Client: The target is the PTS system fructose-specific EIIABC component from unclassified Planctomycetota, possibly just one domain of it.

Target sequence: MLTRFTDLLSDDDVVLPLVAKDKWDAIEVLLRHIDAAGHVPAGQLGAYREAVLARERSMSTGMERGIAIPHAAVDGLDRLVGAFGVVKSSTGLAFDAIDAQPTTMVVLLLVPRNQKLQHISTLADIARLLSREEVRDAIVECAEPAGVWRVLASAENGD

Starting minibinder: DRFEELEAWVRENFKGEDEAFKRLAMRLFDFVNDRFNDASLSFIRKLVEILLFDIPYYRREEQ

The two are predicted to dock like this:
């Protein structure tokens, strides 16, 4: 198995609540969180922003059940980094989801361009974990980032 | 049963693509489907679309 999702991120990568006016603002908030954590190489923030925005413009990552996974392959990273946002507002975010439901969980991923297998594996694992209703319900009810991370870690370990 | 629905979906959504691309779509579906228990077919198909879109992106960016 490639590196597990919960070994790539930690509770410091959870943004709760994610406060954003639209999906583009949500991406910006999460990207700035990744940058503030020191994960964006100097001078690359603008390129990473444009990569994620261009990727989302080309085909929305809004899935069913309130999940969106905006992401981009980028240069300058030696490992996948990301941020997990939980939208607490009752209205959620419009993410052009396939079921037309508002988005409540936004996972932004920046993937090293040369790590195609990690790219595929991580997107599939995130989608699998969040496809479970009990996982989504537990995340939405969390009051603190550490709670979200524990739910994700427990779910990945087969709970 | 899901295989038949996948074949129909691939024919409908990727009409202009060659057989190699369609085989890739089927392989990605098998990979994704093995990871899921009871996710809806539409959820799995959306993930496959996302991954298929990403794969050509990687090739173009390697230039």
């Amino acid at each position: 198995m490639l590196t597990r999702f919960t070994d790539l991120l930690s509770d410091d990568d959870v943004v709760l609540p994610l406060v954003a006016k639209d999906k583009w603002d949500a991406i910006e908030v999460l990207l700035r969180h990744i940058d503030a954590a020191g994960h964006v190489p100097a001078g690359q923030l603008g390129a990473y922003r444009e990569a994620v925005l261009a990727r989302e413009r080309s085909m929305s990552t809004g899935m069913e059940r309130g999940i969106a996974i905006p992401h981009a392959a980028v240069d300058g990273l030696d490992r996948l980094v990301g941020a997990f946002g939980v939208v607490k507002s009752s209205t959620g975010l419009a993410f052009d989801a396939i079921d037309a439901q508002p988005t409540t969980m936004v996972v932004l991923l920046l993937v090293p361009r040369n790590q195609k297998l990690q790219h595929i594996s991580t997107l599939a694992d995130i989608a699998r974990l969040l496809s479970r209703e009990e996982v989504r319900d537990a995340i939405v009810e969390c009051a603190e980032p550490a709670g979200v991370w524990r739910v994700l870690a427990s779910a990945e370990n087969g709970d | 049963d899901r295989f038949e629905e996948l074949e129909a979906w691939v024919r409908e959504n990727f009409k202009g693509e060659d057989e190699a691309f369609k085989r890739l779509a089927m392989r990605l579906f098998d990979f994704v489907n093995d990871r899921f228990n009871d996710a809806s077919l539409s959820f799995i198909r959306k993930l496959v679309e996302i991954l298929l879109f990403d794969i050509p992106y990687y090739r173009r960016e390697e230039q």

Consultant: However plausible they seem, the structures and binding effects here are computed, not measured.

Client: Tell me plainly whether D38R helps or harms binding.

Consultant: It is predicted to harm it. Neither Asp38 nor Arg38, in a binder loop, touches the target steadily. Some packing by the binder's Phe43, Leu47 and Ile50 disappears, though no local contact explains why. Asp38 stays.

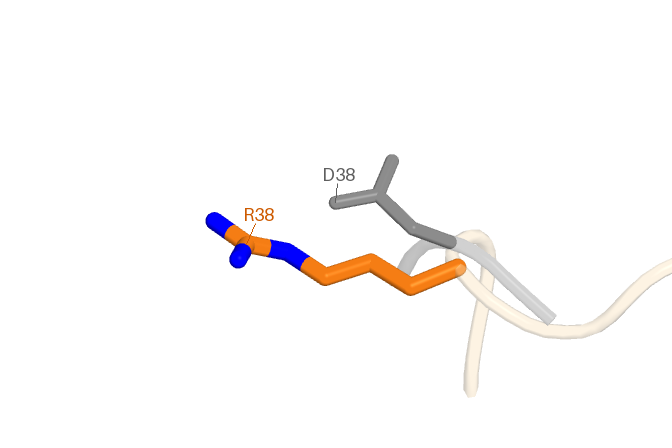
D38R, with the old side chain gray and the new one orange; target residues, blue in close-ups, are too distant to appear. Here and below, any dashes link polar atoms that lie close in one sampled model; the text follows the consensus of the predictions, so the two can differ.

Client: What is your verdict on F36L/F53H: a help, a hindrance or neither?

Consultant: A predicted help, and it becomes the reference. In the binder's loop, Leu36 keeps phenylalanine's contacts with target Ala127 and Arg128 but drops Ser131. On helix 3, His53 still lies against target Arg55, Ser58 and Met59, and its polar ring adds a hydrogen bond to Ser58. Either change could be responsible.

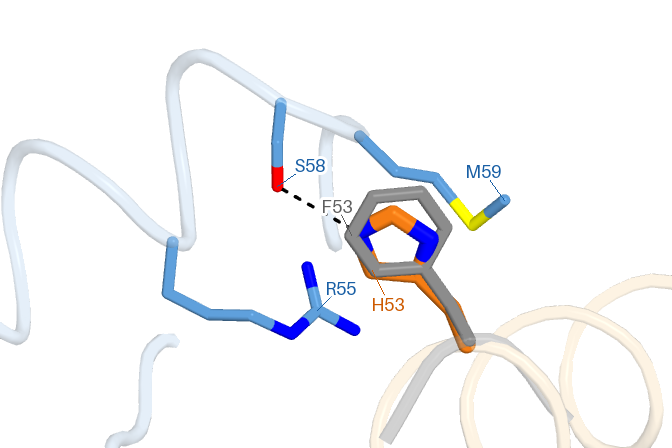
F53H beside target Arg55, Ser58 and Met59.

Client: Does binding rise after F43W/I50K?

Consultant: No, predicted binding falls sharply, and no reliable docked arrangement emerges. In the reference, the binder's Phe43 nestles among target Met63, Glu64, Ile67, Ala127 and Ser131, while Ile50 meets Thr61 and Met63. A larger ring or a buried charge could spoil this largely hydrophobic fit. Both changes are dropped.

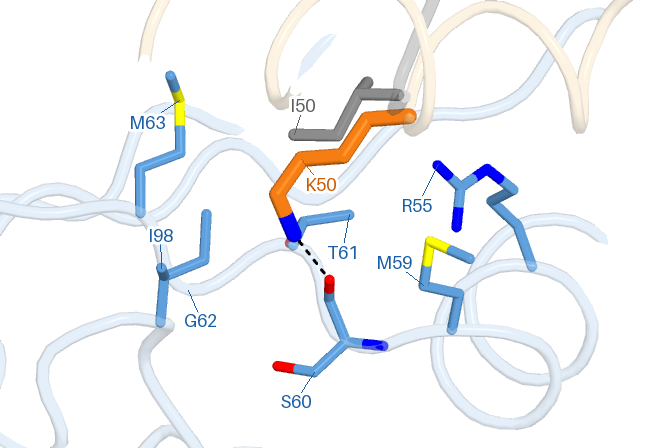
I50K with the target's Arg55, Met59 through Met63, and Ile98.

Client: Would F31W/R35G be a gain or a loss?

Consultant: A predicted loss, so the reference stands. On binder helix 2, Phe31 rests on target Ile120 and Ala124, whereas Trp31 moves to Ala127 and Arg128. Arg35 only grazed target Arg128, and Gly35 has no lasting contact. The displaced ring may matter, as may glycine's tendency to loosen helices.

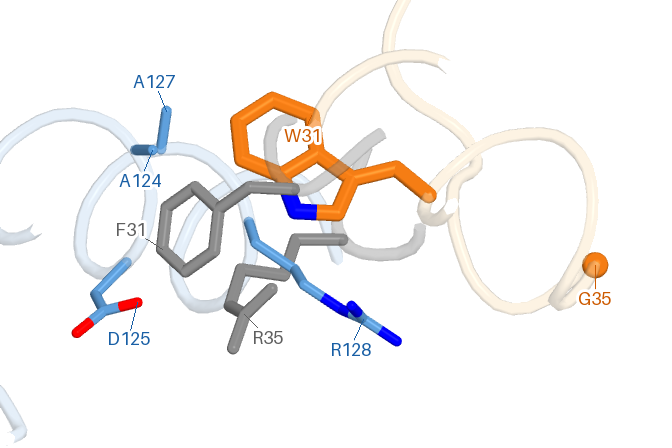
F31W/R35G near target Ala124, Asp125, Ala127 and Arg128, with the old binder overlaid on the new pose.

Client: Is R35E/D54E a stronger binder than the reference, or a weaker one?

Consultant: Far weaker in prediction, with no dependable pose, and it is set aside. The binder's Arg35 contributed little contact, but Asp54 on helix 3 formed a salt bridge with target Arg55 and hydrogen bonds with His71 and His119. That makes position 54 the likelier cause, though this pair cannot prove it.

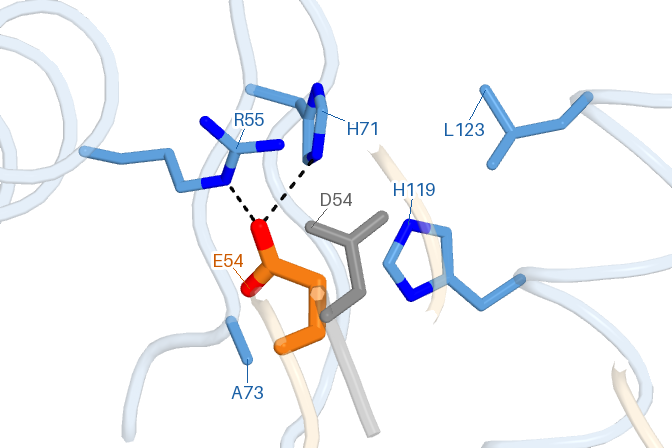
D54E among target Arg55, His71, Ala73, His119 and Leu123.

Client: Does H53L/R59E help or harm?

Consultant: Neither, really, by prediction, so it is not kept. The binder's Leu53 retains histidine's packing without the hydrogen bond to target Ser58. In the binder's tail, Arg59 paired with target Asp75 and shared a backbone hydrogen bond with the like-charged Arg113; Glu59 pairs with Lys116 instead. These trades may cancel.

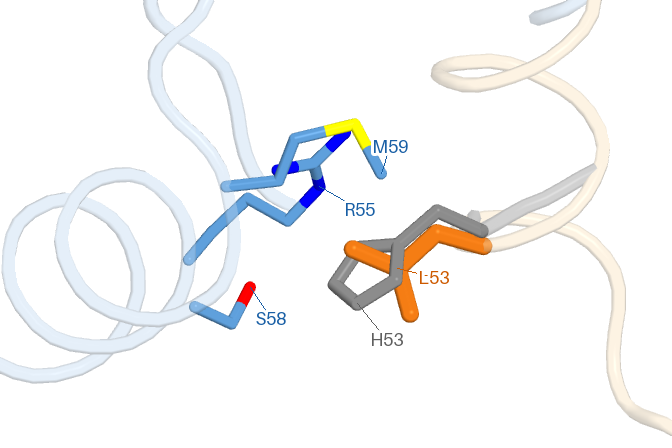
H53L against target Arg55, Ser58 and Met59.

Client: Your verdict on E49A/Y57R?

Consultant: Neither help nor hindrance is expected, and the reference holds. On binder helix 3, Ala49 touches target Met59 as Glu49 did. Tyr57's backbone hydrogen bond to target Arg113 goes, and Arg57 finds no stable partner, suggesting that bond is dispensable.

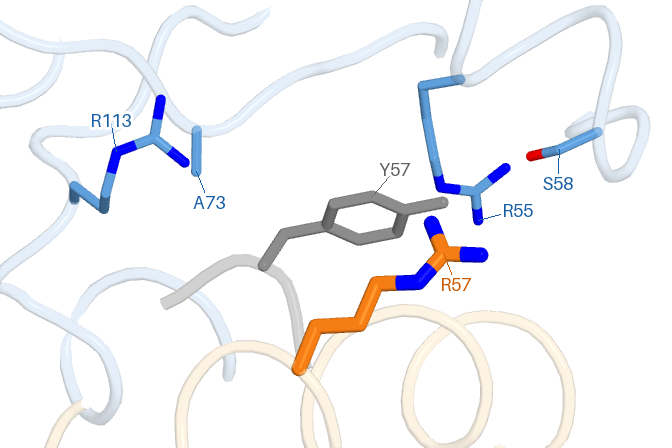
Y57R near target Arg55, Ser58, Ala73 and Arg113.

Client: Does binding rise with E49Q?

Consultant: No, predicted binding stays flat. The binder's Gln49 also leans on target Met59, so the negative charge seems unnecessary here. Glu49 remains.

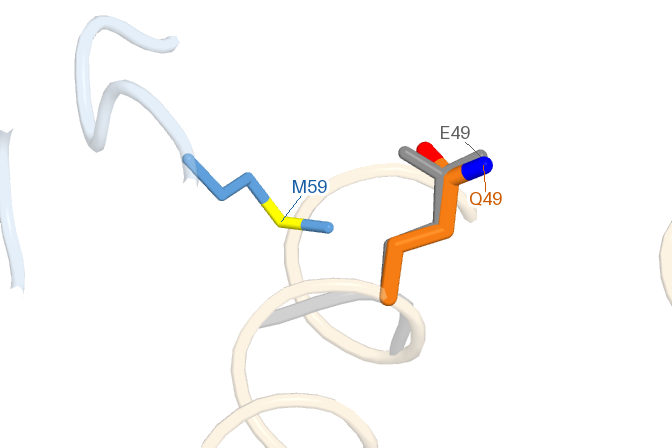
E49Q beside target Met59.

Client: Is R35S/S42N a gain or a loss?

Consultant: A computed loss, and it is discarded. The binder's Ser35 brushes target Arg128 much as arginine did. Early in helix 3, Ser42 hydrogen-bonds to target Glu64, while Asn42 merely skims Glu64 and Ile98. Losing that bond without a replacement may cost something, but position 35 could contribute too.

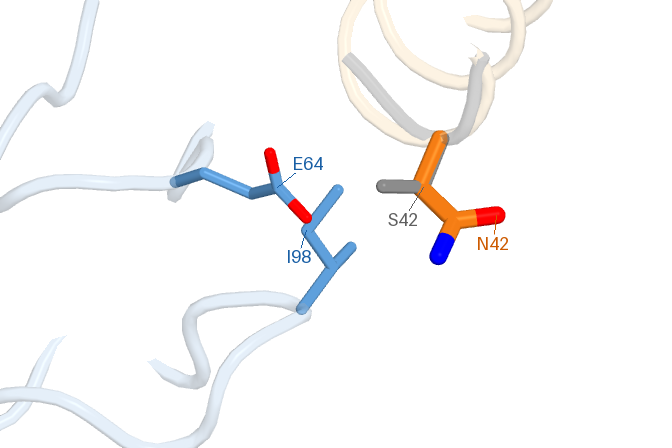
S42N near target Glu64 and Ile98.

Client: Is D54E alone stronger or weaker than the reference?

Consultant: Much weaker, the predictions say. The binder's Glu54 keeps the salt bridge to target Arg55 and the hydrogen bond to His71, but loses the one to His119. With charge unchanged, the extra methylene presumably puts the carboxylate out of register with its three partners. Asp54 stays.

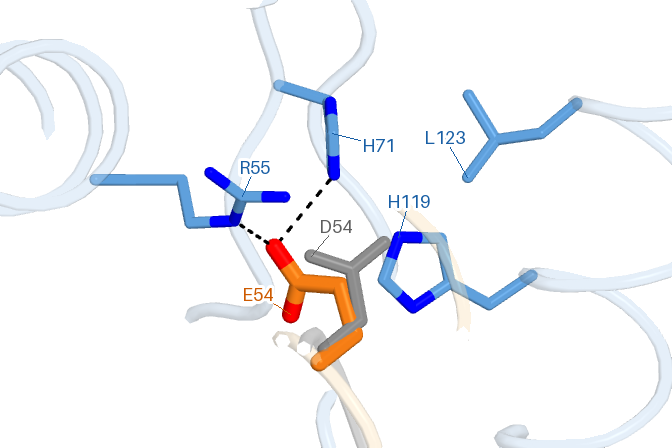
D54E with target Arg55, His71, His119 and Leu123.

Client: Plainly, does Y57R/R59Y help or harm?

Consultant: It helps predicted binding and becomes the reference. The binder's Arg57 now rests on target Arg55, in place of the backbone bond to Arg113. Tyr59 gives up arginine's links to target Asp75 and Arg113, lies against Gln115, Lys116 and His119, and hydrogen-bonds to His119. An uncharged ring may suit this basic patch better, though neither change is isolated.

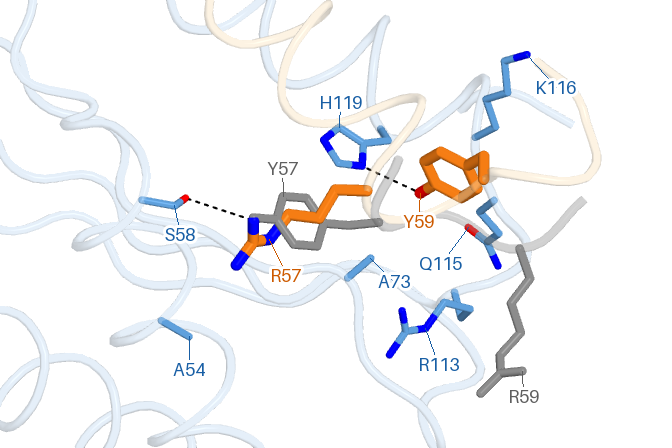
Y57R/R59Y near target Ser58, Arg113, Gln115, Lys116 and His119, with the old binder overlaid on the new pose.

Client: How do you judge D38R on this reference?

Consultant: As neutral in prediction, so it is not adopted. Where the binder's Asp38 made no steady contact, Arg38 forms a salt bridge with target Glu134 but also approaches Arg132. Attraction and repulsion may offset each other.

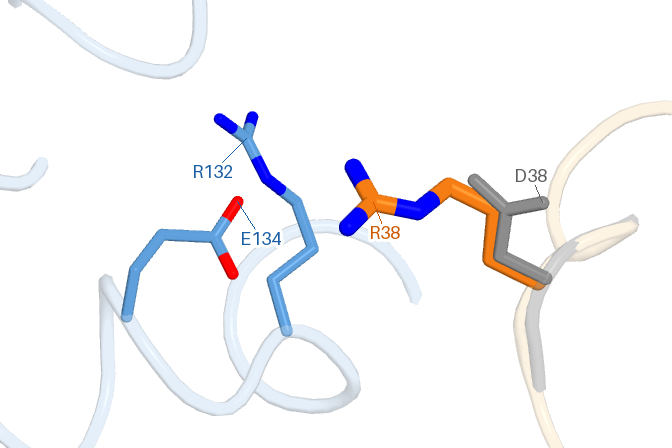
D38R near target Arg132 and Glu134.

Client: Does L51F/D54E raise binding?

Consultant: No, computed binding drops steeply, and the reference stays. On binder helix 3, Phe51 meets target Ile120 and Leu123 just as leucine did. Glu54 holds on to target Arg55 but loses both histidine hydrogen bonds. Given its earlier showing alone, D54E probably accounts for much of the drop.

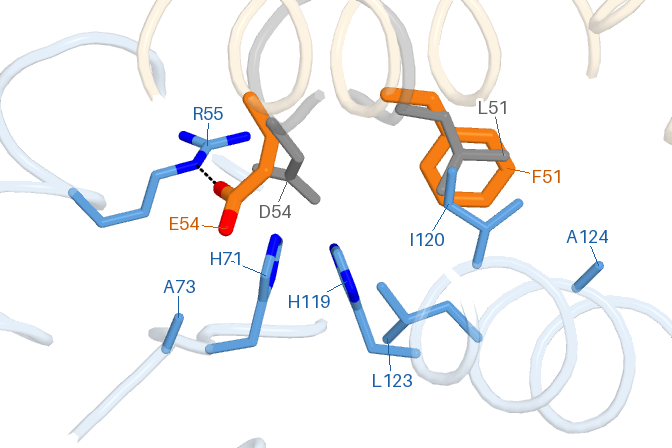
L51F/D54E beside target Arg55, His71, His119, Ile120 and Leu123.

Client: Would S42K be a gain or a loss?

Consultant: Neither one, as modelled, and Ser42 remains. The binder's Lys42 loses the hydrogen bond to target Glu64, but stretches along Glu64 and Ile98 and bonds to Ile98's backbone. One polar link apparently substitutes for another.

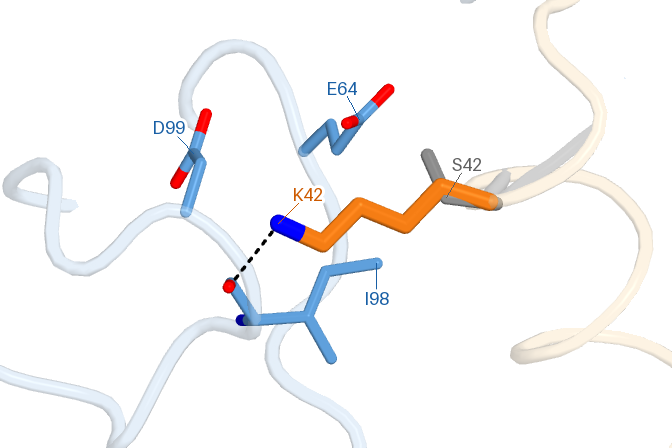
S42K by target Glu64, Ile98 and Asp99.

Client: Which describes Y59N, stronger or weaker?

Consultant: A weaker binder in the model, so Tyr59 stays. The binder's Asn59 hydrogen-bonds to target Lys116 but loses tyrosine's packing on Gln115, Lys116 and His119, along with the bond to His119. A small amide seems unable to replace the ring's reach and surface.

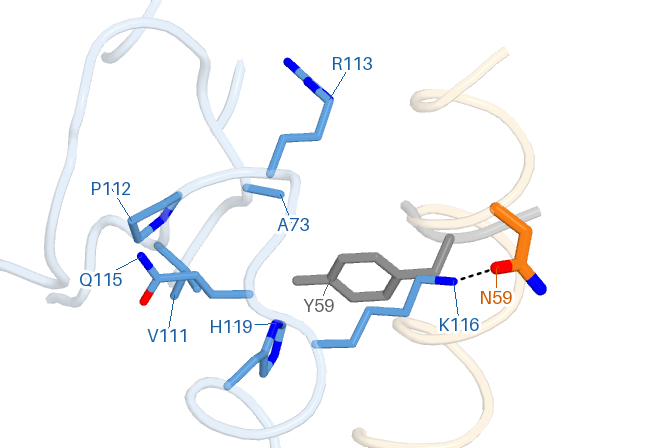
Y59N near target Arg113, Gln115, Lys116 and His119.

Client: Does K46W/Y58Q help or harm?

Consultant: It does great harm to predicted binding and is dropped. On binder helix 3, Trp46 keeps lysine's contacts with target Met63 and Ile98, adds Met59, and bonds to the backbone of Gly62 instead of Ser60. Gln58 holds none of Tyr58's contacts with target Arg55, Ala72, Ala73 and His119. The missing ring is the likelier culprit, but tryptophan's bulk may share the blame.

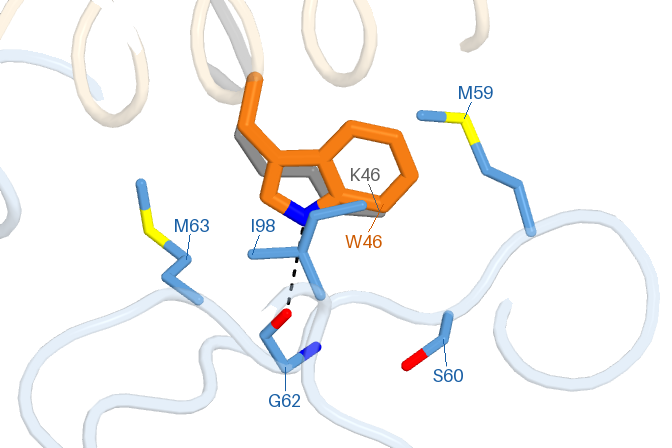
K46W with target Met59, Ser60, Gly62, Met63 and Ile98.

Client: And your verdict on F29A?

Consultant: A predicted help, making it the new reference. Neither Phe29 nor Ala29, on binder helix 2, touches the target steadily, so the contacts offer no explanation. An effect on the binder's own fold is possible.

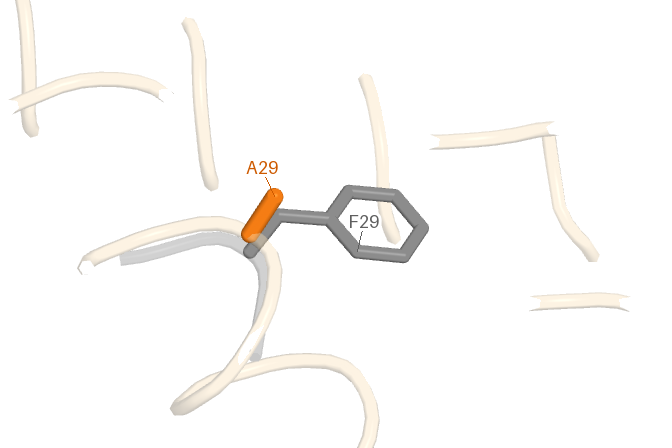
F29A, with no target residue close enough to draw.

Client: Does binding rise after R27A/D38R?

Consultant: No, it is predicted to stay level, and neither change is kept. The binder's position 27, on helix 2, and loop position 38 make no lasting target contact before or after.

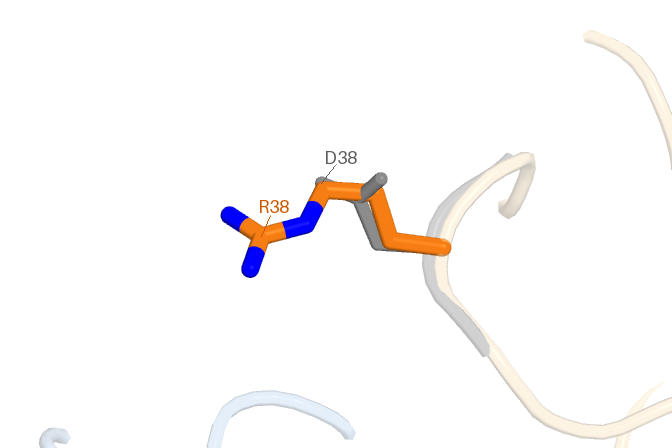
D38R, with no target residue near enough to show.

Client: Which design is best overall?

Consultant: The one carrying F29A/F36L/F53H/Y57R/R59Y, predicted to bind far better than the start, with a confidently modelled interface.

Final sequence: DRFEELEAWVRENFKGEDEAFKRLAMRLADFVNDRLNDASLSFIRKLVEILLHDIPRYYREEQ

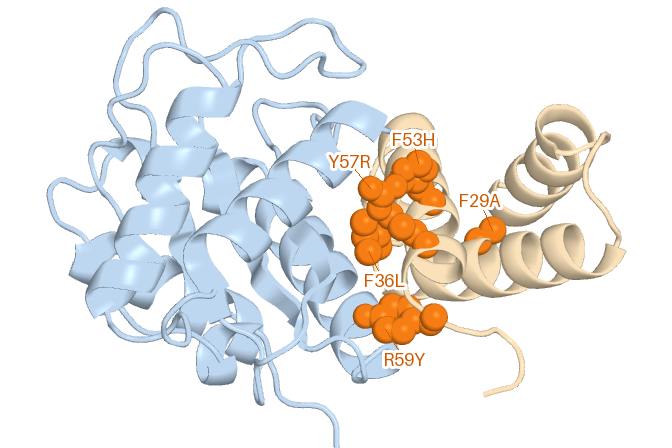
The final complex, with the target pale blue, the binder pale orange and side chains differing from the start as orange spheres.

Client: What does this target want from a binder?

Consultant: The predictions most clearly favor a short acidic side chain at binder position 54, where aspartate engages target Arg55, His71 and His119. Nearby they favor aromatic rings, with Tyr58 against target Ala72, Ala73 and His119, and Tyr59 against Gln115, Lys116 and His119.

The binder's Phe31, Leu36, Phe43, Leu47, Ile50 and Leu51 supply hydrophobic cover around target Met63, Ile120, Leu123, Ala124 and Ala127. At the edges, serine or lysine at binder position 42 can make a hydrogen bond, Lys46 reaches the target's backbone, and His53 bonds to target Ser58. Position 49 is tolerant, and alanine is preferred to phenylalanine at 29.

The predictions argue against glutamate at 54, asparagine at 59 and arginine at 38, which is neutral at best. They also disfavor F43W/I50K, K46W/Y58Q, F31W/R35G and R35S/S42N, although those changes are judged only as pairs.